Target, D-alanine--poly(phosphoribitol) ligase subunit 2 from Bacteria: MADLSAVITGFIRENFIAGRSDVSIDPDESLIESGIMDSTGVLELVEYLESTFDIKVEDEELVPENLETVNNIITFLRAKGVA
Starting binder, an antibody Fv with heavy chain (H:) and light chain (L:): VH: EVKLHQSGAELVNPGASVKISCKAPGYIFSSGYMEWVKQRPGHGLEWIGEIDPDNGETNYNEKFKDKATFTADTSSNTAYMQLSSLTSDDSAVYYCAKLGIAYWGQGTTVTVSS VL: DIELTQSPSSMYASLGERVTITCKASQDIDFFLNWFQQKPGKSPKTLIYHTSILADGVPSRFSGSGSGQDYSLIISSLEFEDMGIYYCLQRKSTPKTFGGGTKLELK

Computed backbone of the complex, before any changes:
């Protein structure tokens, strides 16, 4: 089963940790402070979310409380109406 | 529970026009494209096109570009599809949908009298 | 336009059976494929978006897979409530297009 948590974690692992199967992603841990994702990575994540769910992410929504952890991203997608 | 609410059924004369509405909660309405879909028995499902409610950008299926016109009103969180020059081929159930986030309206039946 | 060919067009299956429905695209659609179910007289209900993402509230017996031109919807153990018509939809290119449907009936 591919729920949102698995989908988001899978994207992060494939695009920011590739080749490091030993790295664990805590859904409440900052992706920025852990070094997993930088500002370019945030833009790649946003493009992925917009295309995958056919949604628009506004510039005002590019804030840590929406995008910094896996759980933040899931909450944000729910707030955009993703079922 | 239906998140996209469409206007009621229409019975119309050939040559007339109809305007179908689709209202959504604001967070759903503004989250991406509103799509329009036609369903007839024996013809399956056909994508009519879509509108971006934030900037009014539209993408029409070429088959419907002279038939359908989309508009959106962000103040009322309502999208509209107008169908013009109606013929019996336009008799169908029409849906609005947010295909990327998995919402469908309840459908609006349009019947063009022959 | 990208053509989607669903197989089979109709089928009978028994409760508890594994059911597989396929959708073949006329060109690469790069995972931009949704699955939805429609029961008689009802609006469609999305089951799977983007090949494999299960929509909220959809039972875990449903799954999707595929890549390129070849996609599948799987029901691991058929339930009575799963009867209806199943459609695939590609959203890679405009115009967005639908498969012809697969009618699933109880044997």
């Amino acid at each position: 089963m591919a729920d949102l948590s698995a989908v988001i974690t899978g994207f992060i692992r494939e695009n920011f940790i590739a080749g490091r199967s030993d790295v664990s992603i805590d859904p409440d841990e900052s992706l920025i402070e852990s070094g997993i994702m930088d500002s370019t990575g945030v833009l790649e994540l946003v493009e992925y979310l917009e295309s995958t769910f056919d949604i628009k992410v506004e510039d005002e929504e590019l804030v840590p409380e929406n995008l910094e952890t896996v759980n933040n991203i899931i909450t944000f997608l729910r707030a955009k109406g993703v079922a | 529970e239906v998140k996209l609410h469409q206007s009621g059924a229409e019975l119309v004369n050939p040559g007339a026009s109809v305007k179908i509405s689709c209202k959504a909660p604001g967070y759903i309405f503004s989250s991406g494209y509103m799509e329009w879909v036609k369903q007839r028995p024996g013809h399956g499902l056909e994508w009519i096109g879509e509108i971006d409610p934030d900037n009014g950008e539209t993408n029409y299926n070429e088959k419907f570009k002279d038939k359908a016109t989309f508009t959106a009103d962000t103040s009322s969180n309502t999208a509209y599809m107008q169908l013009s020059s109606l013929t019996s081929d336009d008799s169908a159930v029409y849906y609005c949908a947010k295909l990327g986030i998995a919402y469908w309206g309840q459908g609006t039946t349009v019947t063009v009298s022959s | 336009d990208i053509e989607l060919t669903q197989s089979p067009s109709s089928m009978y299956a028994s409760l508890g059976e594994r059911v597989t429905i396929t959708c073949k695209a006329s060109q690469d659609i790069d995972f931009f494929l949704n699955w939805f179910q429609q029961k008689p007289g009802k609006s469609p209900k999305t089951l799977i978006y983007h090949t494999s993402i299960l929509a909220d509230g959809v039972p875990s017996r449903f799954s999707g897979s595929g890549s390129g031109q070849d996609y599948s919807l799987i029901i691991s153990s058929l339930e009575f409530e799963d009867m209806g018509i199943y459609y695939c939809l590609q959203r890679k290119s405009t115009p967005k297009t639908f498969g012809g449907g697969t009618k699933l009936e109880l044997k």

Residues are numbered sequentially along each chain as shown. No binding measurements stand behind what follows; the structures and all the effects are computed predictions.

The modelled site joins three parts of the target: its N-terminal end (Met1, Ala2, Val7), the stretch from Ser51 to Glu58, and the C-terminal tail from Lys80 to Ala83. It mixes greasy surface, such as Val7 and Phe53, with charges: Asp54 and Glu58 are negative, Lys56 and Lys80 positive. In the starting design, the heavy chain covers Lys56 and the tail near Gly81, with H:Asp52 in a salt bridge to target Lys56. The light chain covers the N-terminal end, Ser51 to Phe53, and Ala83. Each candidate below changes the best design so far, which at first is the starting design.

Problem: A candidate carries four replacements: H:G32R in CDR-H1, H:D54E in CDR-H2, H:L99N in CDR-H3 and L:I53L in CDR-L2. H:Gly32 only grazes target Asp54, Ile55 and Lys56; H:Asp54 lies near target Glu58, a like charge; H:Leu99 has no steady contact; L:Ile53 packs against target Val7 and Phe53. What does the set do?

Solution: Together, the four are predicted to improve binding by a large margin, and all are carried forward. H:Arg32 now lies against Asp54, Ile55 and Lys56, despite sharing Lys56's charge. H:Glu54 forms a salt bridge with Lys56, H:Asn99 hydrogen-bonds to the backbone of Gly81, and L:Leu53 reaches Asp3 and Leu4 as well as Val7 and Phe53. H:Ser31 gives up its contacts with Lys80. The gain cannot be divided among the four.

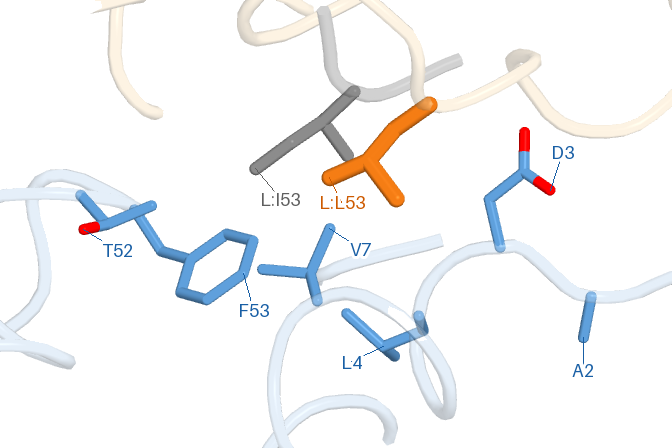
Close-up of L:I53L with target Ala2, Asp3, Leu4, Val7, Thr52 and Phe53; the old side chain is gray, the new one orange and the target's residues blue. The close-ups each come from a single predicted structure, whose polar contacts are dashed; a bond that most other predictions lack is treated as absent in the text.

Problem: The next candidate has one replacement in CDR-H2, H:E54Q. H:Glu54 pairs with target Lys56 but also sits near the negative Glu58. How does a neutral side chain of similar size fare?

Solution: H:E54Q is computed to be unfavorable, a plain loss, so H:Glu54 stays. H:Gln54 makes only slight contact with Lys56, and H:Tyr103 no longer packs on Gly81. The likely reason is the lost charge: an amide cannot form a salt bridge with lysine.

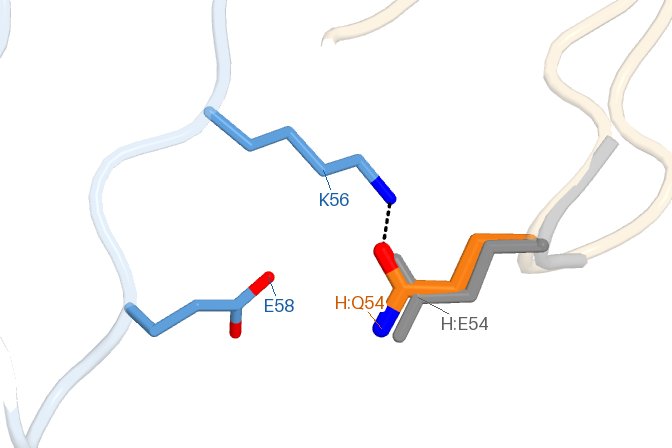
Close-up of H:E54Q with target Lys56 and Glu58.

Problem: In CDR-H1, H:Tyr33 merely brushes target Asp54 in the best design so far. What follows from the replacement H:Y33I?

Solution: Binding is predicted to be strongly impaired, and H:Tyr33 is kept. The model finds no reliable placement for this candidate, so no new contacts can be read. Isoleucine lacks tyrosine's ring and hydroxyl, which may matter here, though the slight contact seen beforehand does not explain so large a drop.

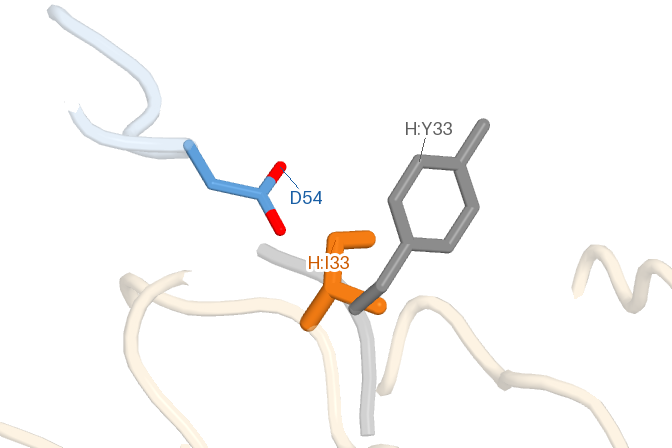
Close-up of H:Y33I with target Asp54.

Problem: H:Asp52, in CDR-H2, holds target Lys56 through a salt bridge. What does the replacement H:D52Q do?

Solution: This candidate is computed to be highly unfavorable, and the best design so far keeps H:Asp52. H:Gln52 has little contact with Lys56, while H:Ser31 loses its backbone hydrogen bond to that lysine and H:Arg32 its packing there. As a neutral residue, glutamine cannot replace the salt bridge, which probably accounts for part of the loss.

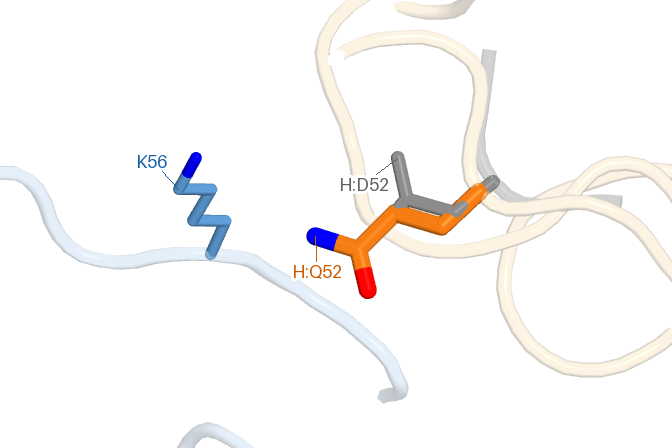
Close-up of H:D52Q with target Lys56.

Problem: Four replacements arrive together: H:S31L in CDR-H1, H:E54V in CDR-H2, L:F32I in CDR-L1 and L:R91F in CDR-L3. H:Ser31 shares a backbone hydrogen bond with target Lys56, and H:Glu54 a salt bridge with it. L:Phe32 packs on target Ser51 and Thr52, and L:Arg91 hydrogen-bonds to their backbones. Can aliphatic and aromatic side chains take over?

Solution: The set is predicted to impair binding severely, and none of it is carried forward. The complex has no trustworthy modelled pose. Swapping polar and charged groups for greasy ones probably hurts beside Lys56, but this candidate alone cannot say which replacement costs most.

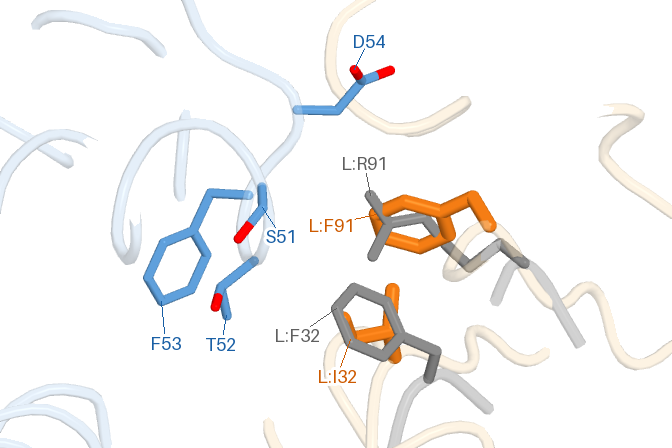
Close-up of L:R91F and L:F32I with target Ser51, Thr52, Phe53 and Asp54.

Problem: L:Leu53, in CDR-L2, packs against target Asp3, Leu4, Val7 and Phe53. Would the much larger aromatic of L:L53W suit this patch?

Solution: It is computed to be very unfavorable, and leucine remains. The prediction does not settle on a dependable arrangement, so tryptophan's own contacts are unknown. Its bulk may be too much for the space leucine fills.

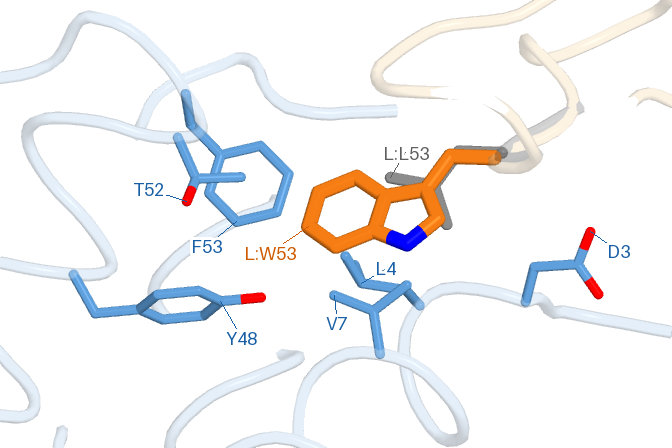
Close-up of L:L53W, the variant laid onto the earlier design's pose, with target Asp3, Leu4, Val7, Tyr48, Thr52 and Phe53.

Problem: L:Arg91, in CDR-L3, uses its side chain to hydrogen-bond to the backbones of target Ser51 and Thr52. Can the shorter, neutral side chain of L:R91N do the same work?

Solution: Apparently not: a large loss of binding is predicted, and L:Arg91 stays in the best design so far. No firm pose emerges to show what asparagine touches. It is still polar, so the shorter reach or the missing charge is the likelier cause.

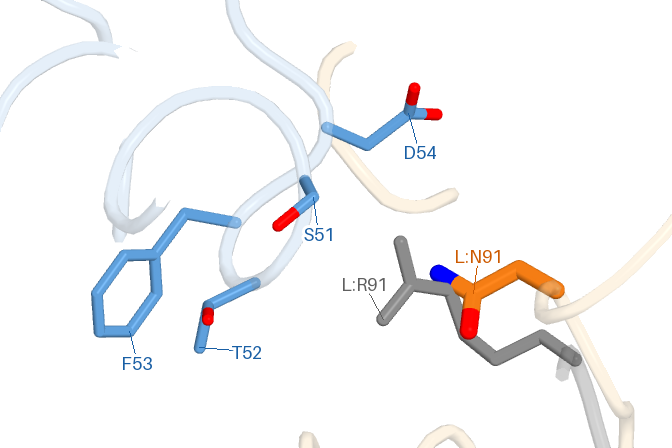
Close-up of L:R91N with target Ser51, Thr52, Phe53 and Asp54.

Problem: In CDR-H3, H:Tyr103 packs on target Gly81 and its side chain hydrogen-bonds to that residue's backbone. What becomes of this with H:Y103R?

Solution: The replacement is predicted to impair binding greatly, so tyrosine is retained. The modelled complex is too uncertain to give new contacts. Arginine can hydrogen-bond, but it brings a positive charge and loses the aromatic ring, which may be what the spot needs.

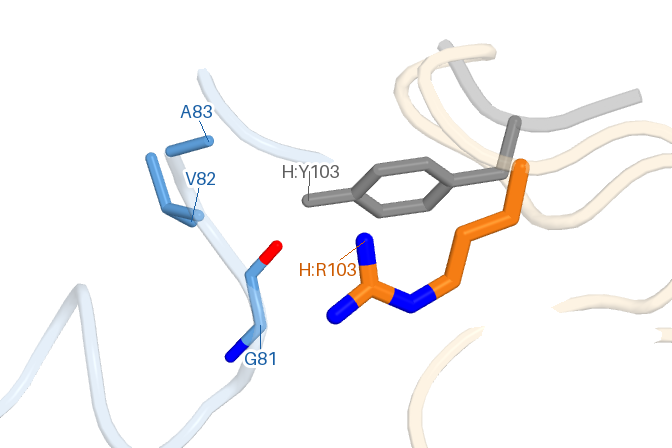
Close-up of H:Y103R, the variant laid onto the earlier design's pose, with target Gly81, Val82 and Ala83.

Problem: L:Leu54, in CDR-L2, comes only lightly against target Asp3 and Ala83. What happens when L:L54G removes its side chain?

Solution: L:L54G is computed to be favorable, a plain gain, and glycine is carried forward. L:Gly54 and L:Ser52 each form a backbone-to-backbone hydrogen bond with target Ala2, H:Ile28 packs on Gly81, and L:Tyr49 packs on Thr52. In exchange, L:Phe32 loses its packing on Thr52 and L:Leu53 its packing on Phe53. Removing a little-used side chain may let the loop's backbone sit better against the N-terminal end.

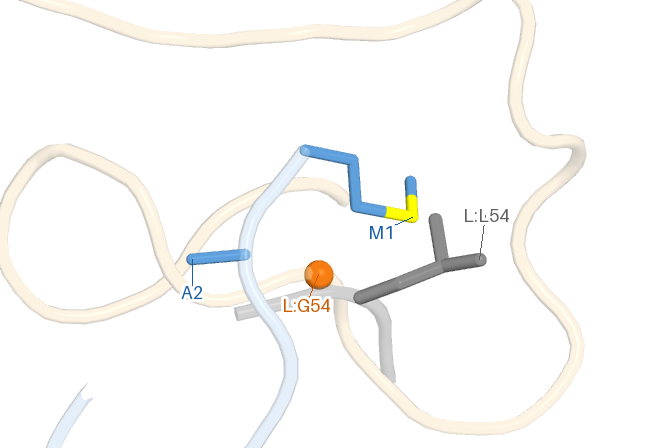
Close-up of L:L54G with target Met1 and Ala2.

Problem: L:Leu53 now packs on target Asp3, Leu4 and Val7. How does a smaller, more polar residue do there, in L:L53T?

Solution: A steep loss is predicted, and L:Leu53 stays. Again the pose is too unsure to read. Threonine offers less greasy surface to Leu4 and Val7, a plausible reason for the drop.

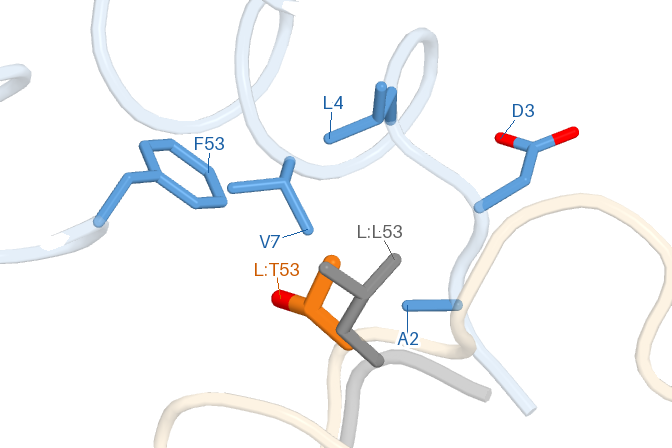
Close-up of L:L53T with target Ala2, Asp3, Leu4, Val7 and Phe53.

Problem: L:Tyr49 is a framework residue that nevertheless meets the target: it packs on Thr52 and Phe53, and its side chain hydrogen-bonds to the backbone of Thr52. What does the replacement L:Y49N change?

Solution: Binding is predicted to be impaired by a wide margin, so the best design so far is unchanged. L:Asn49 holds no steady contact. L:Leu53 regains packing on Phe53, but H:Tyr33 loses its packing on Asp54. Asparagine is small and has no ring, so the loss of tyrosine's contacts may contribute.

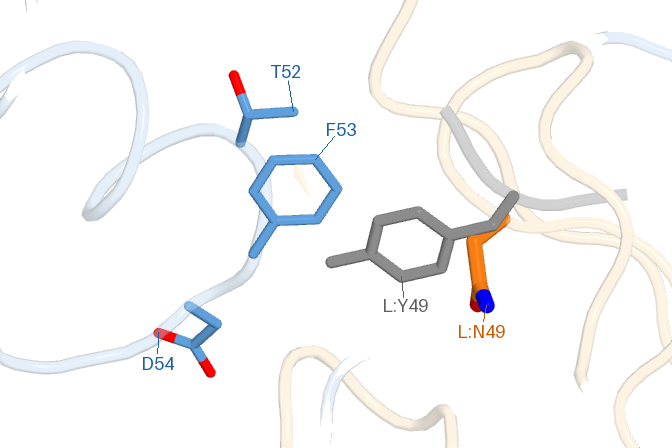
Close-up of L:Y49N with target Thr52, Phe53 and Asp54.

Problem: L:His50, in CDR-L2, packs on target Thr52. Does the smaller side chain of L:H50T serve as well?

Solution: The candidate is computed to be strongly unfavorable, and histidine is kept. No confident model of the complex results. Threonine lacks the ring that covers Thr52, a possible reason, though one modest contact seems little to explain the size of the effect.

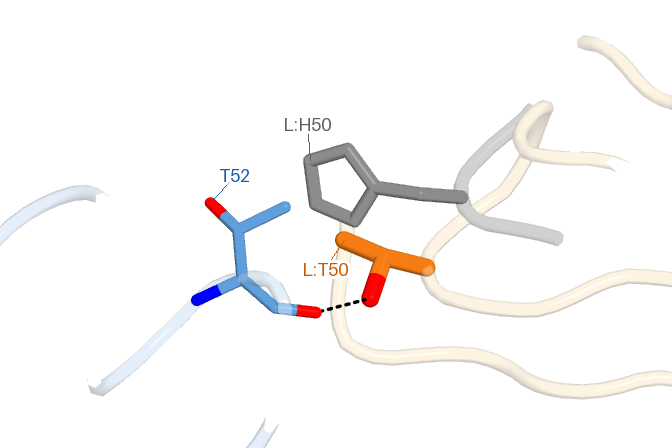
Close-up of L:H50T with target Thr52.

Problem: H:Asn99, in CDR-H3, hydrogen-bonds through its side chain to the backbone of target Gly81. Histidine can also hydrogen-bond; what does H:N99H do?

Solution: It is predicted to impair binding heavily, and asparagine holds its place. The placement of the complex becomes doubtful, so it is unknown whether histidine reaches Gly81. Its larger ring may simply not fit where asparagine does.

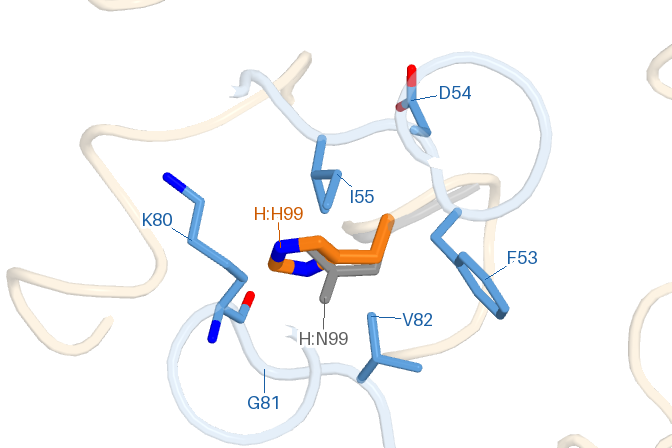
Close-up of H:N99H, the variant laid onto the earlier design's pose, with target Phe53, Asp54, Ile55, Lys80, Gly81 and Val82.

Problem: Return to L:Tyr49, with its packing on target Thr52 and Phe53 and its hydrogen bond to the backbone of Thr52. What does L:Y49T do?

Solution: This replacement is computed to be neither favorable nor unfavorable to any clear degree, and the best design so far keeps tyrosine. L:Thr49 has no steady contact, while L:Leu53 packs on Phe53, just as with asparagine. The contacts at this position therefore do not explain why asparagine costs so much and threonine so little.

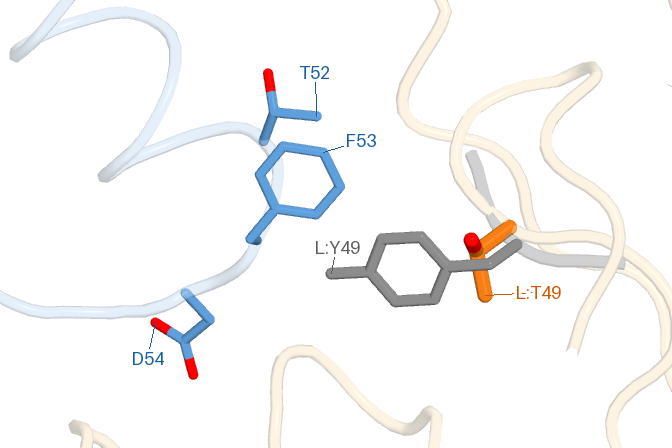
Close-up of L:Y49T with target Thr52, Phe53 and Asp54.

Problem: H:Ser31, in CDR-H1, packs on target Ile55 and shares a backbone hydrogen bond with Lys56. What does H:S31G do by removing the side chain?

Solution: H:S31G is predicted to improve binding plainly, and it joins the best design so far. H:Gly31 itself touches Asp54 and Lys56 only faintly, but neighboring H:Arg32 gains a backbone-to-backbone hydrogen bond with Asp54. Glycine's flexibility may let the loop settle differently.

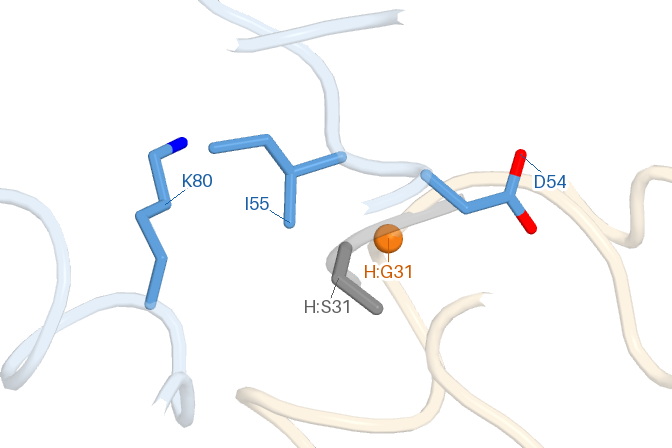
Close-up of H:S31G with target Asp54, Ile55 and Lys80.

Problem: H:Tyr33 now packs on target Asp54, and its backbone hydrogen-bonds to that residue. What is the effect of another ring, in H:Y33H?

Solution: The candidate is computed to be unfavorable, a plain but not extreme loss, and tyrosine stays. H:His33 keeps both contacts and even adds a side-chain hydrogen bond to Asp54. The listed contacts thus give no reason for the decline.

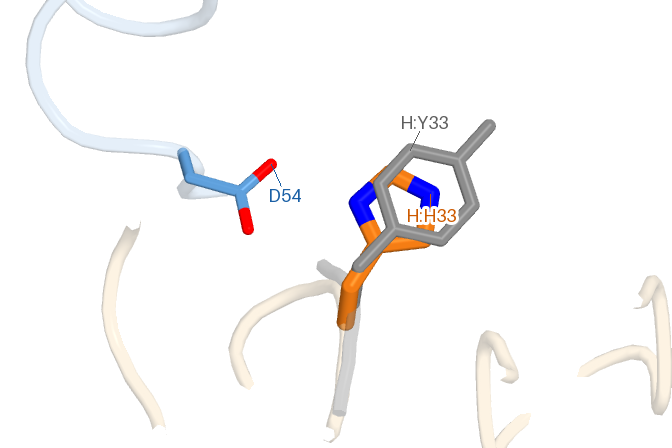
Close-up of H:Y33H with target Asp54.

Problem: L:Phe32, in CDR-L1, packs on target Ser51. Can a greasy side chain without a ring replace it, as in L:F32L?

Solution: A large impairment of binding is predicted, and phenylalanine is kept. L:Leu32 only skims Ser51 and Thr52. Across the interface, H:Arg32 and H:Tyr33 lose their backbone hydrogen bonds to Asp54, though H:Gly100 gains one there and L:Tyr49 gains one to the backbone of Phe53. Leucine stays hydrophobic, so the missing aromatic ring is the likelier problem.

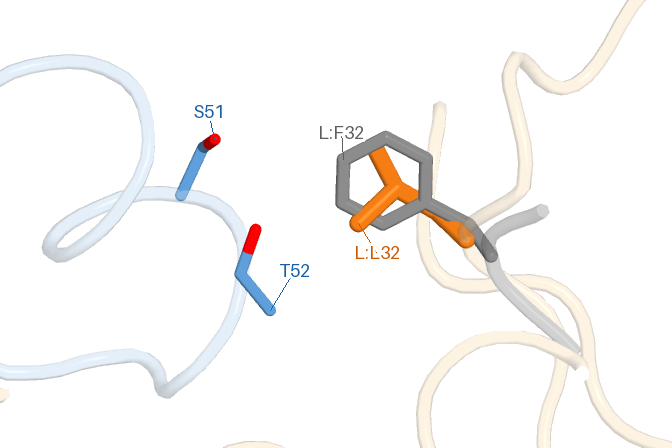
Close-up of L:F32L with target Ser51 and Thr52.

Problem: L:Y49F keeps the ring of L:Tyr49 but removes the hydroxyl. The tyrosine packs on target Thr52 and Phe53 and hydrogen-bonds to the backbone of Thr52. How much does the hydroxyl matter?

Solution: L:Y49F is computed to be unfavorable, a plain loss, and is not carried forward. L:Phe49 still packs on Thr52 and Phe53 but cannot make the hydrogen bond. L:Gly54 also loses its bond to Ala2, and L:Val58 its packing on Met1. The lost hydrogen bond cannot be the full reason, since threonine lost it too at no clear cost.

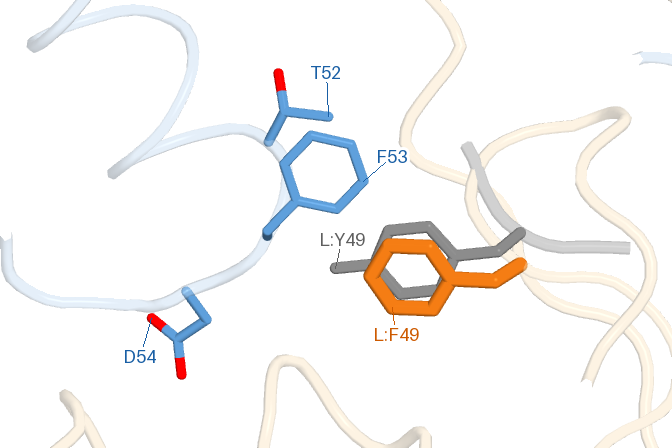
Close-up of L:Y49F with target Thr52, Phe53 and Asp54.

The best design overall carries H:S31G, H:G32R, H:D54E, H:L99N, L:I53L and L:L54G, and is predicted to bind far better than the starting design: VH: EVKLHQSGAELVNPGASVKISCKAPGYIFSGRYMEWVKQRPGHGLEWIGEIDPENGETNYNEKFKDKATFTADTSSNTAYMQLSSLTSDDSAVYYCAKNGIAYWGQGTTVTVSS VL: DIELTQSPSSMYASLGERVTITCKASQDIDFFLNWFQQKPGKSPKTLIYHTSLGADGVPSRFSGSGSGQDYSLIISSLEFEDMGIYYCLQRKSTPKTFGGGTKLELK

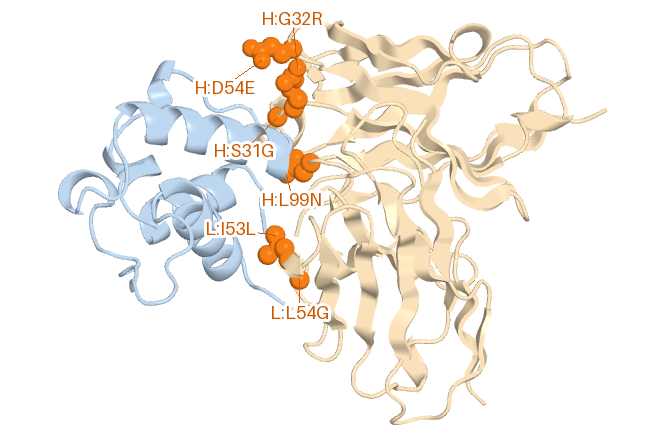
The whole final complex, with the target pale blue, the binder pale orange, and the side chains that differ from the start shown as orange spheres.

For this target, the predictions favor negative charge facing Lys56: aspartate at H:52 and glutamate at H:54, since neutral glutamine loses ground at either. Around Asp54 they favor tyrosine at H:33, with histidine costing less than isoleucine. Arginine at H:32 packs well there, but it arrived with three other replacements, so its own share is unknown.

Against the tail at Gly81, they favor tyrosine at H:103 and asparagine at H:99, and disfavor arginine at the first and histidine at the second. Along Ser51 and Thr52, they favor an aromatic at L:32, histidine at L:50 and the long, charged arginine at L:91. The greasy patch by Leu4 and Val7 suits leucine at L:53, while tryptophan and threonine both do badly.

Glycine is favored at H:31 and L:54, where the side chain appears to matter less than how the loop sits. Tyrosine at L:49 is the safe choice, yet threonine does about as well, so its contacts should not be called essential. What the predictions advise against is neutralizing the acids facing Lys56, or trading the rings at H:33 and L:32 for aliphatic side chains.